Engineer: The target is a DUF4286 family protein from an unclassified Novosphingobium: MGKFLMVVTSSAREGRDADFNAWYDGTHLNEICALPGVTAGRRFDAIPVTPHPQPAPYLAIYEIEAEDPASVLAEMMRRSEAGEMSMSDAVDAENAKIWMYRQH

The starting binder is a nanobody of 120 residues: QLQLVESGGGLVQAGGSLRLSCTASGFGFEMGWFRQGPGKEREFVASIFGRGMFAYYADSVKGRFTISRDNAKNTLYLQMNSLKSEDTAVYYCAANARVVEFTLETVDYWGKGTRVTVSS

Predicted structure:
């Protein structure tokens, strides 16, 4: 059993930030936090206080406790394909990124 | 067990556009396109993950190609704009069944390929 962070950076399509945030805050965040192994999730906005730009304006960080963190992503995909997770057309897919980190 | 059928290849003039389609018989965790040009190794072009929430592109096609997925039809598209002679290749639809990095070595399922020829 290990501890991990799943890190997602994202942006909305032009003019769609309100729709994107309403979906993320109202539905998506809770759906991700309901995955087995996800113990917490929180969203953050980029702020311009460091010398290089963030990759995207929105950040989500999820704390994970699991034997294999890839199993959390696999279950997320299974739920999505089964229609058990919401989708939004406001997401700018080209600018969205996802990473997994293990606690040191 | 997962079958991938490409279509939409053909001859097109440089600067032109073409849309490739790939119909899948089931689900892949990540799906995408690779290509193999004359005398070259097969290389990554673009992929899509999370039912379209994440899209990735090779640097050589970024800004010109757009990958998308019609989830209802389980069909993957590659819209190719501003085509160059260097884009001449056989384009292969690809999918993997496990959550791993999407590479030549990790792809589980390949289509037969569709030929794209970009003429000057």
């Amino acid at each position: 059993m290990g501890k991990f962070l799943m890190v997602v950076t994202s942006s909305a399509r032009e003019g769609r930030d309100a729709d994107f945030n309403a979906w993320y805050d109202g539905t998506h965040l809770n759906e991700i936090c309901a995955l087995p192994g996800v113990t917490a999730g929180r969203r953050f906005d980029a702020i311009p206080v460091t010398p290089h730009p963030q990759p995207a304006p929105y950040l989500a960080i999820y704390e994970i406790e699991a034997e294999d963190p890839a199993s959390v992503l696999a279950e997320m995909m299974r739920r999505s394909e089964a229609g058990e997770m919401s989708m939004s057309d406001a997401v700018d897919a080209e600018n969205a990124k996802i990473w997994m980190y293990r606690q040191h | 067990q997962l079958q991938l059928v490409e279509s939409g290849g053909g001859l097109v003039q440089a600067g032109g556009s073409l849309r490739l389609s790939c119909t899948a018989s089931g689900f892949g965790f990540e799906m995408g396109w690779f290509r193999q040009g004359p005398g070259k190794e097969r290389e990554f072009v673009a992929s899509i993950f999370g039912r379209g929430m994440f899209a990735y592109y090779a640097d050589s096609v970024k800004g010109r190609f757009t990958i998308s997925r019609d989830n209802a039809k389980n069909t993957l598209y590659l819209q190719m704009n501003s085509l160059k002679s260097e884009d001449t290749a056989v384009y292969y639809c690809a999918a993997n069944a496990r959550v791993v990095e999407f590479t030549l070595e990790t792809v589980d399922y390949w289509g037969k390929g569709t030929r794209v020829t970009v003429s000057s």

Where does it sit on the target?

Analyst: The site includes a target helix bearing A70, L73, A74, M77, S80 and E81, a nearby patch formed by W23, H28 and M87, and the strand residues V8 and A96 to I98, with A93 and E94 beside them. The nanobody meets it mainly through CDR2, with help from F27 and F29 in CDR1, V99 in CDR3 and the framework's R69. Numbering is sequential along each chain and follows no antibody scheme. All structures and binding effects here are computed rather than measured, and may be mistaken.

Engineer: Each round compares a binder substitution with the parent, the best design so far. Does F54M reduce affinity for the target?

Analyst: Yes, predicted affinity falls sharply. In CDR2, F54 lies against the target's strand residues V8, A96, K97 and I98, whereas the methionine variant cannot be placed reliably. A flexible chain probably covers that surface less well than a flat ring.

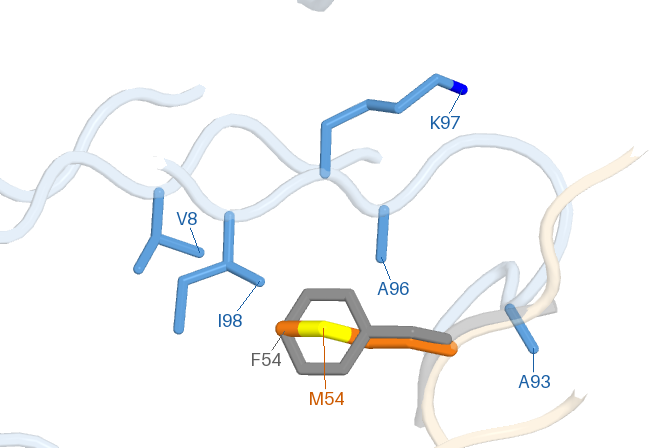
F54M is shown with the old side chain gray, the new one orange, and target V8, A93 and A96 to I98 blue. Each close-up shows one of several predicted models, with close polar atoms joined by dashes; the text goes by what most predictions agree on, which may be fewer bonds.

Engineer: Is binding lower or higher after G50I?

Analyst: Neither, the prediction is essentially the same, so the parent stays. This CDR2 glycine only grazes target M77 and M87. Isoleucine rests against M76 and M77, but binder F49, R51 and V99 lose their respective contacts with target M77, M87 and A74. The gains and losses may cancel.

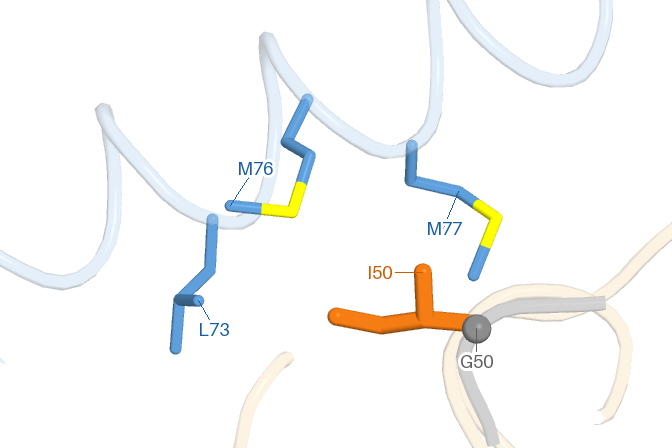
G50I is shown beside target L73, M76 and M77.

Engineer: A colleague thinks the R51G variant binds more poorly than the parent. Is that true?

Analyst: No, modelled binding is comparable, though the substitution is not kept. R51 hydrogen-bonds to the backbone of target S80 and lies along S80, E81 and M87. Glycine hardly reaches S80 and M87, and binder M53 trades target W23 and H28 for V91. The contacts don't explain why losing so much costs so little.

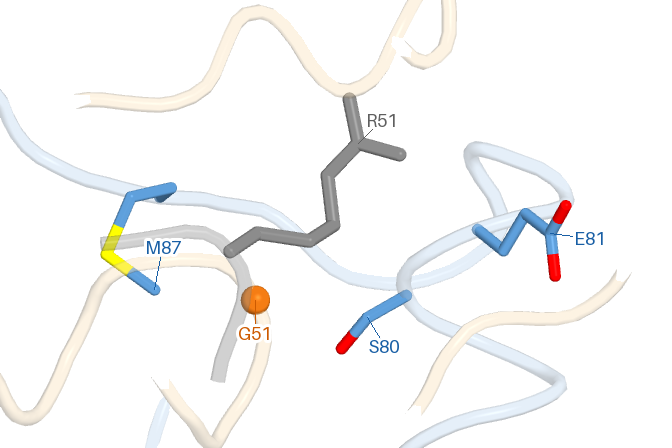
R51G is shown with target S80, E81 and M87.

Engineer: Does F27V reduce affinity?

Analyst: No, predicted affinity stays about level, and the parent is unchanged. Valine leans on target E81 as phenylalanine does, while binder F49 picks up target M76. The full ring seems dispensable at this CDR1 position.

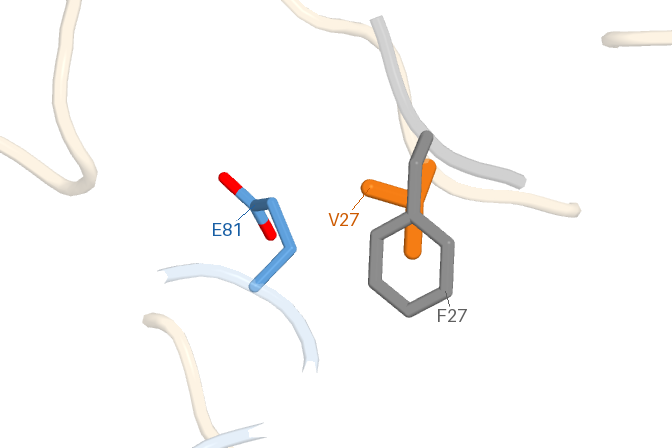
F27V is shown next to target E81.

Engineer: Is binding lower or higher after F29L?

Analyst: Lower, by the prediction. F29 sits against A74 and M77 on the target helix, and with leucine no dependable binding arrangement emerges. Leucine is also hydrophobic, so the ring's size or shape probably matters.

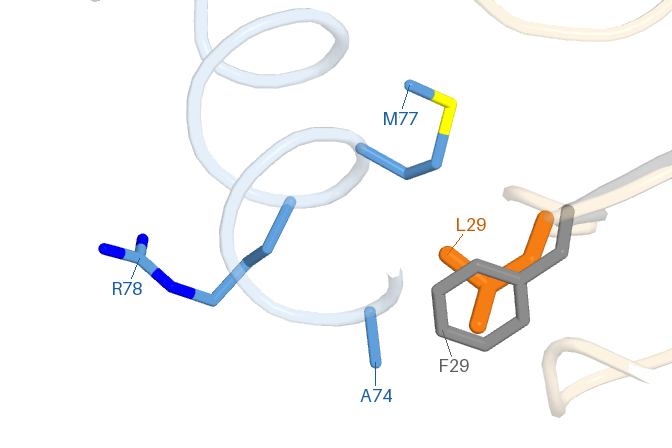
F29L is shown with target A74, M77 and R78.

Engineer: My colleague expects M53A to weaken binding. Does it?

Analyst: Yes, the computed loss is large. M53 reaches from CDR2 to target W23, H28 and M87, while the alanine variant's placement is uncertain. Methionine generally packs well against aromatic rings, and a lone methyl group is probably too short to do so here.

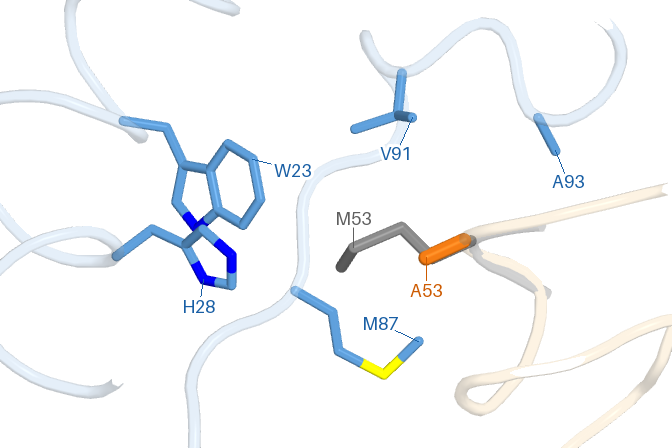
M53A is shown among target W23, H28, M87, V91 and A93.

Engineer: Does F29T reduce affinity?

Analyst: Yes, it is predicted to. The parent's ring covers target A74 and M77, but the threonine variant has no trustworthy pose. A small, partly polar side chain is plausibly a poor partner for those nonpolar residues.

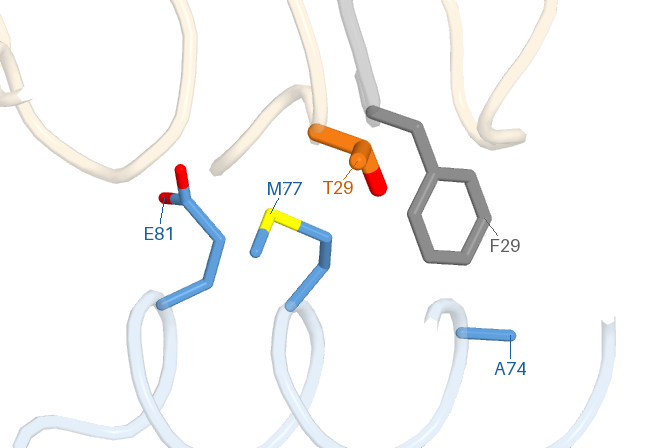
F29T is shown beside target A74, M77 and E81.

Engineer: Is binding lower or higher after M53N?

Analyst: Much lower in the prediction, with no reliable complex to inspect. Asparagine is shorter than methionine and its amide needs hydrogen-bond partners, which likely makes it ill suited to packing among target W23, H28 and M87.

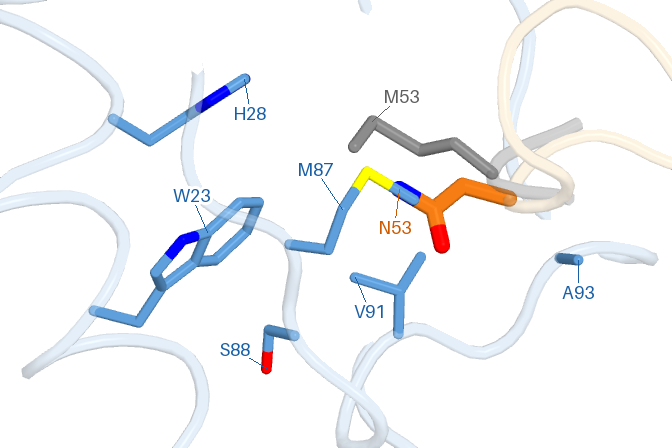
M53N is laid onto the parent's pose near target W23, H28, M87 and V91.

Engineer: Is my colleague right that F54K binds more poorly than the parent?

Analyst: Yes, it is predicted to bind far more poorly. The ring's packing on target V8 and A96 to I98 gives way to an uncertain pose. Lysine would bring a positive charge to a largely nonpolar patch beside target K97, which may compound the loss of the ring.

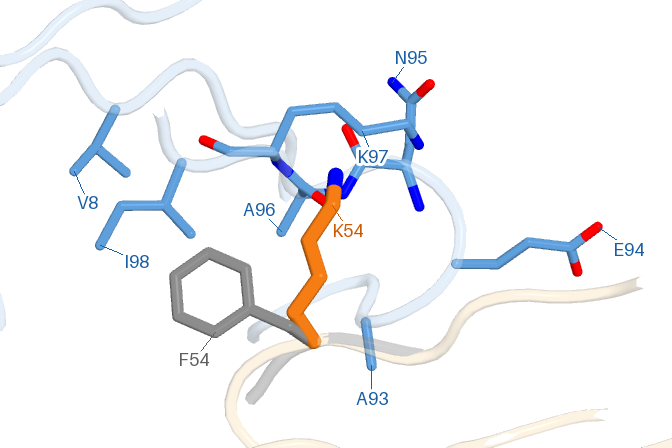
F54K is laid onto the parent's pose with target V8 and A93 to I98.

Engineer: Does M53F reduce affinity?

Analyst: Yes, modelled affinity drops, though less than with alanine or asparagine. This variant also lacks a dependable pose. Hydrophobic bulk may count for something among target W23, H28 and M87, but a rigid ring probably fits less well than pliable methionine.

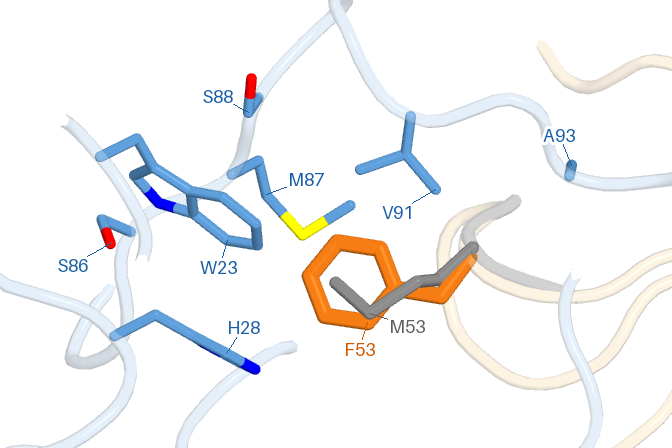
M53F is laid onto the parent's pose among target W23, H28, M87 and V91.

Engineer: Is binding lower or higher after M53G?

Analyst: Far lower, as computed, and the binder's placement is unresolved. Glycine leaves no side chain to meet target W23, H28 and M87, and it may loosen the loop as well.

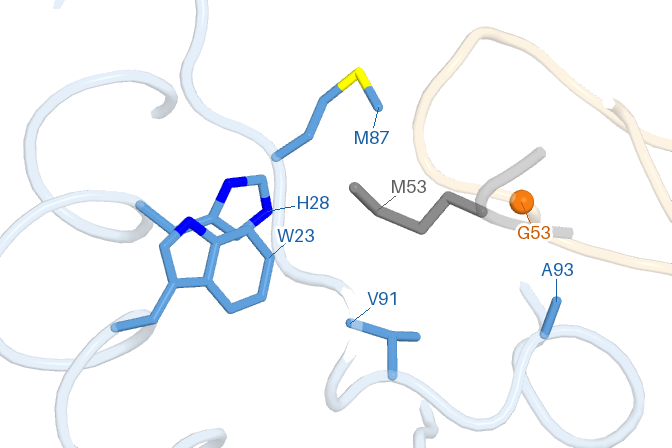
M53G is shown with target W23, H28, M87, V91 and A93.

Engineer: My colleague suspects F54Y weakens binding. Is that so?

Analyst: No, it is predicted to bind more strongly, and this variant becomes the parent. Tyrosine meets the same target residues as phenylalanine: V8, A96, K97 and I98. That fits a preference for an aromatic ring over the strands, though the contacts don't reveal what the hydroxyl adds.

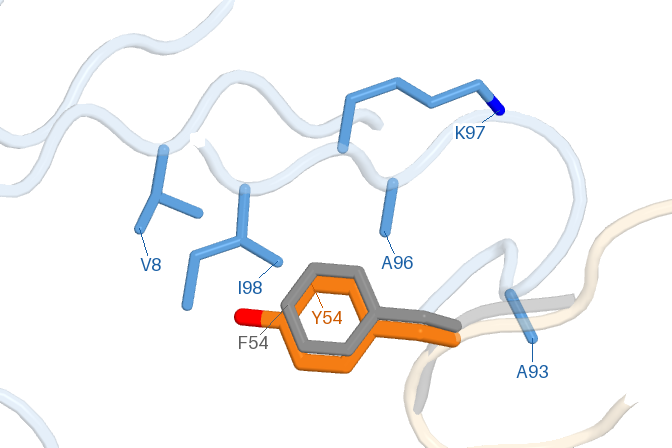
F54Y is shown against target V8, A93 and A96 to I98.

Engineer: With Y54 in place, does F49I reduce affinity?

Analyst: Yes, the predicted drop is large. F49 in CDR2 presses on target M77, and the isoleucine variant cannot be positioned with confidence. An aromatic face suits methionine's sulfur, and a shorter, branched side chain may be unable to replace it.

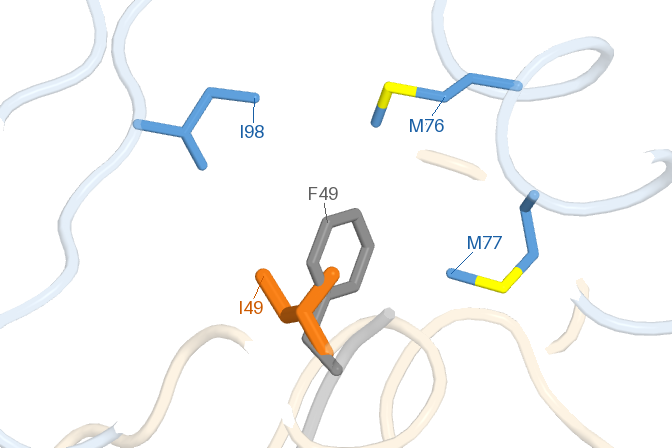
F49I is shown with target M76, M77 and I98.

Engineer: Is binding lower or higher after F27N?

Analyst: Much lower, according to the prediction. F27 rests on target E81, while asparagine leaves the pose in doubt. Since valine is tolerated in the earlier parent, this position seems to need nonpolar character more than a ring, perhaps to support the shape of CDR1.

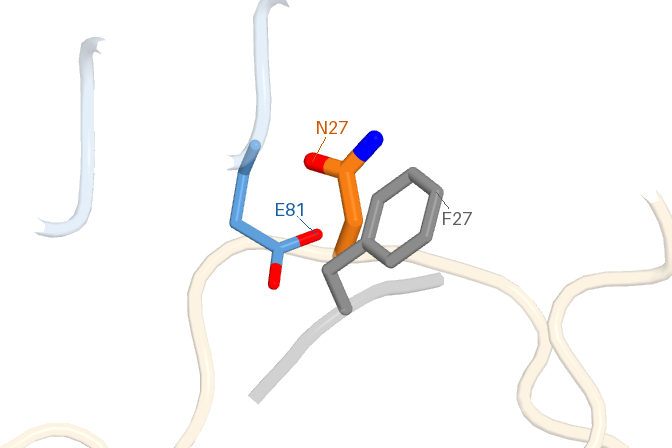
F27N is shown beside target E81.

Engineer: Does F29P bind more poorly than the parent, as my colleague thinks?

Analyst: Yes, the prediction agrees. In this parent F29 contacts target M77, and proline keeps that contact, but binder F27 loses its hold on target E81. Proline's constrained backbone may reshape CDR1 at its neighbour's expense.

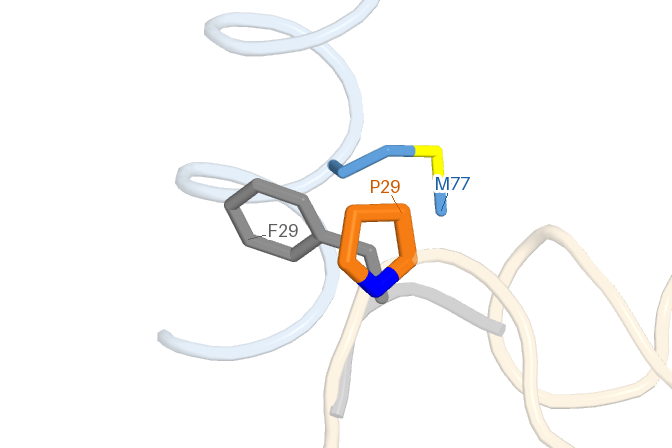
F29P is shown next to target M77.

Engineer: Does Y54P reduce affinity?

Analyst: Yes, computed affinity falls steeply, and no reliable pose remains. Proline removes the ring covering target V8 and A96 to I98. It may also distort the backbone next door, where binder A55 hydrogen-bonds to target A93.

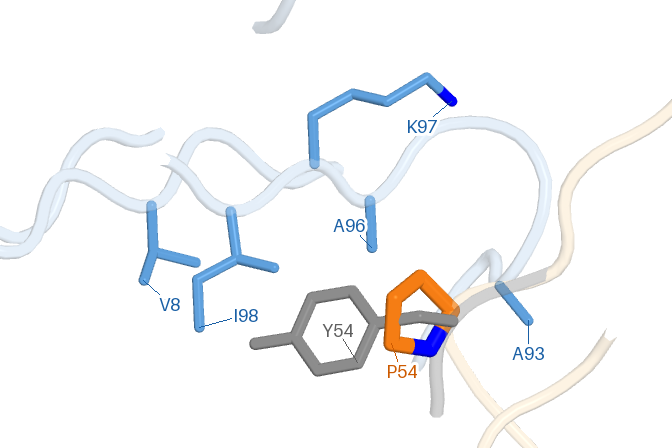
Y54P is laid onto the parent's pose with target V8, A93 and A96 to I98.

Engineer: Is binding lower or higher after A55L?

Analyst: Higher in the prediction, so L55 joins Y54 in the parent. Alanine touches target A93 and forms a backbone-to-backbone hydrogen bond with it. Leucine preserves both interactions and also reaches target E94. The gain plausibly comes from covering more surface without disturbing the backbone pairing.

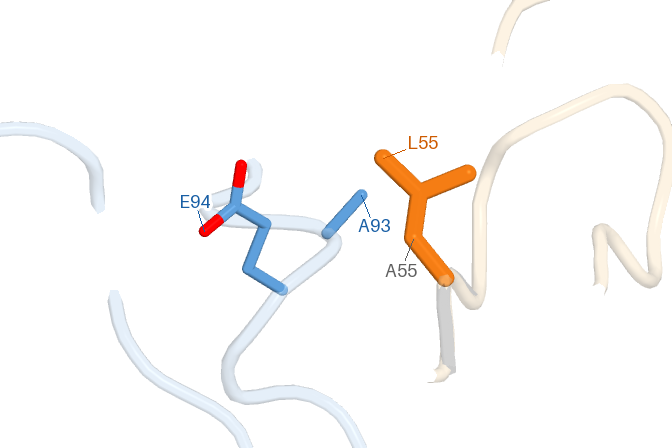
A55L is shown with target A93 and E94.

Engineer: My colleague expects G50F to bind more poorly than this parent. Does it?

Analyst: No, modelled binding is stronger, and the substitution is kept. Glycine only skims target M77, S80 and M87, whereas phenylalanine nestles among H28, M76, S80, M85 and M87. Binder M53 also gains target V91. The ring appears to fill a methionine-rich hollow without costing other contacts, unlike isoleucine in the starting design.

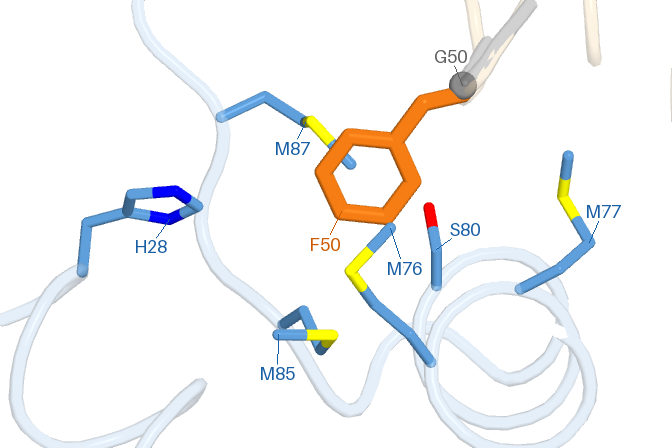
G50F is shown among target H28, M76, M77, S80, M85 and M87.

Engineer: Which design comes out best overall?

Analyst: The one carrying G50F, F54Y and A55L. It is predicted to bind far better than the start, with a confidently modelled interface. Its sequence is: QLQLVESGGGLVQAGGSLRLSCTASGFGFEMGWFRQGPGKEREFVASIFFRGMYLYYADSVKGRFTISRDNAKNTLYLQMNSLKSEDTAVYYCAANARVVEFTLETVDYWGKGTRVTVSS

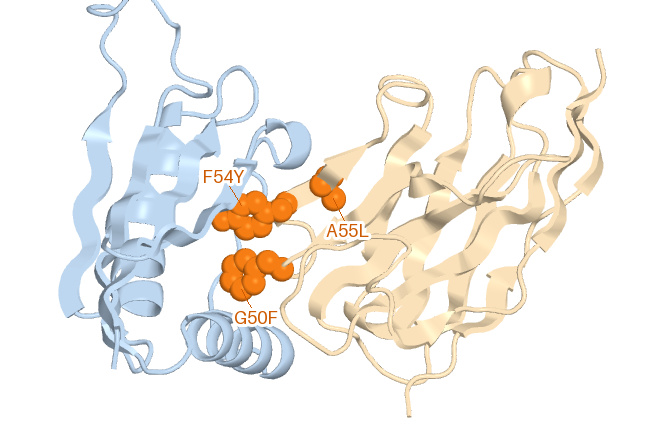
The whole final complex is shown with the target pale blue, the binder pale orange, and the side chains changed by G50F, F54Y and A55L as orange spheres.

Engineer: What does this target want from a binder?

Analyst: The predictions favor a hydrophobic, largely aromatic CDR2. That means phenylalanine at binder position 49 against target M76, M77 and I98, another at 50 among the target's methionines, and flexible methionine at 53 beside target W23 and H28. Position 54 does best with an aromatic ring over the strands, tyrosine ahead of phenylalanine. Leucine at 55 adds packing while keeping the backbone hydrogen bond to target A93.

In CDR1, they favor phenylalanine at 29 and a nonpolar residue at 27, although F27 is not among the final design's contacts. Binder R51 can give way to glycine in the starting design with little predicted effect. The salt bridge from binder R69 to target E81 and the packing of binder Y56, Y57 and V99 also appear in the final model, but no round tests them.

The predictions argue against removing the rings at 29, 49 or 54, shortening or stiffening the side chain at 53, putting asparagine at 27 or lysine at 54, and using proline at 29 or 54. Even hydrophobic replacements lose ground at several of these positions, so shape appears to matter along with nonpolar character.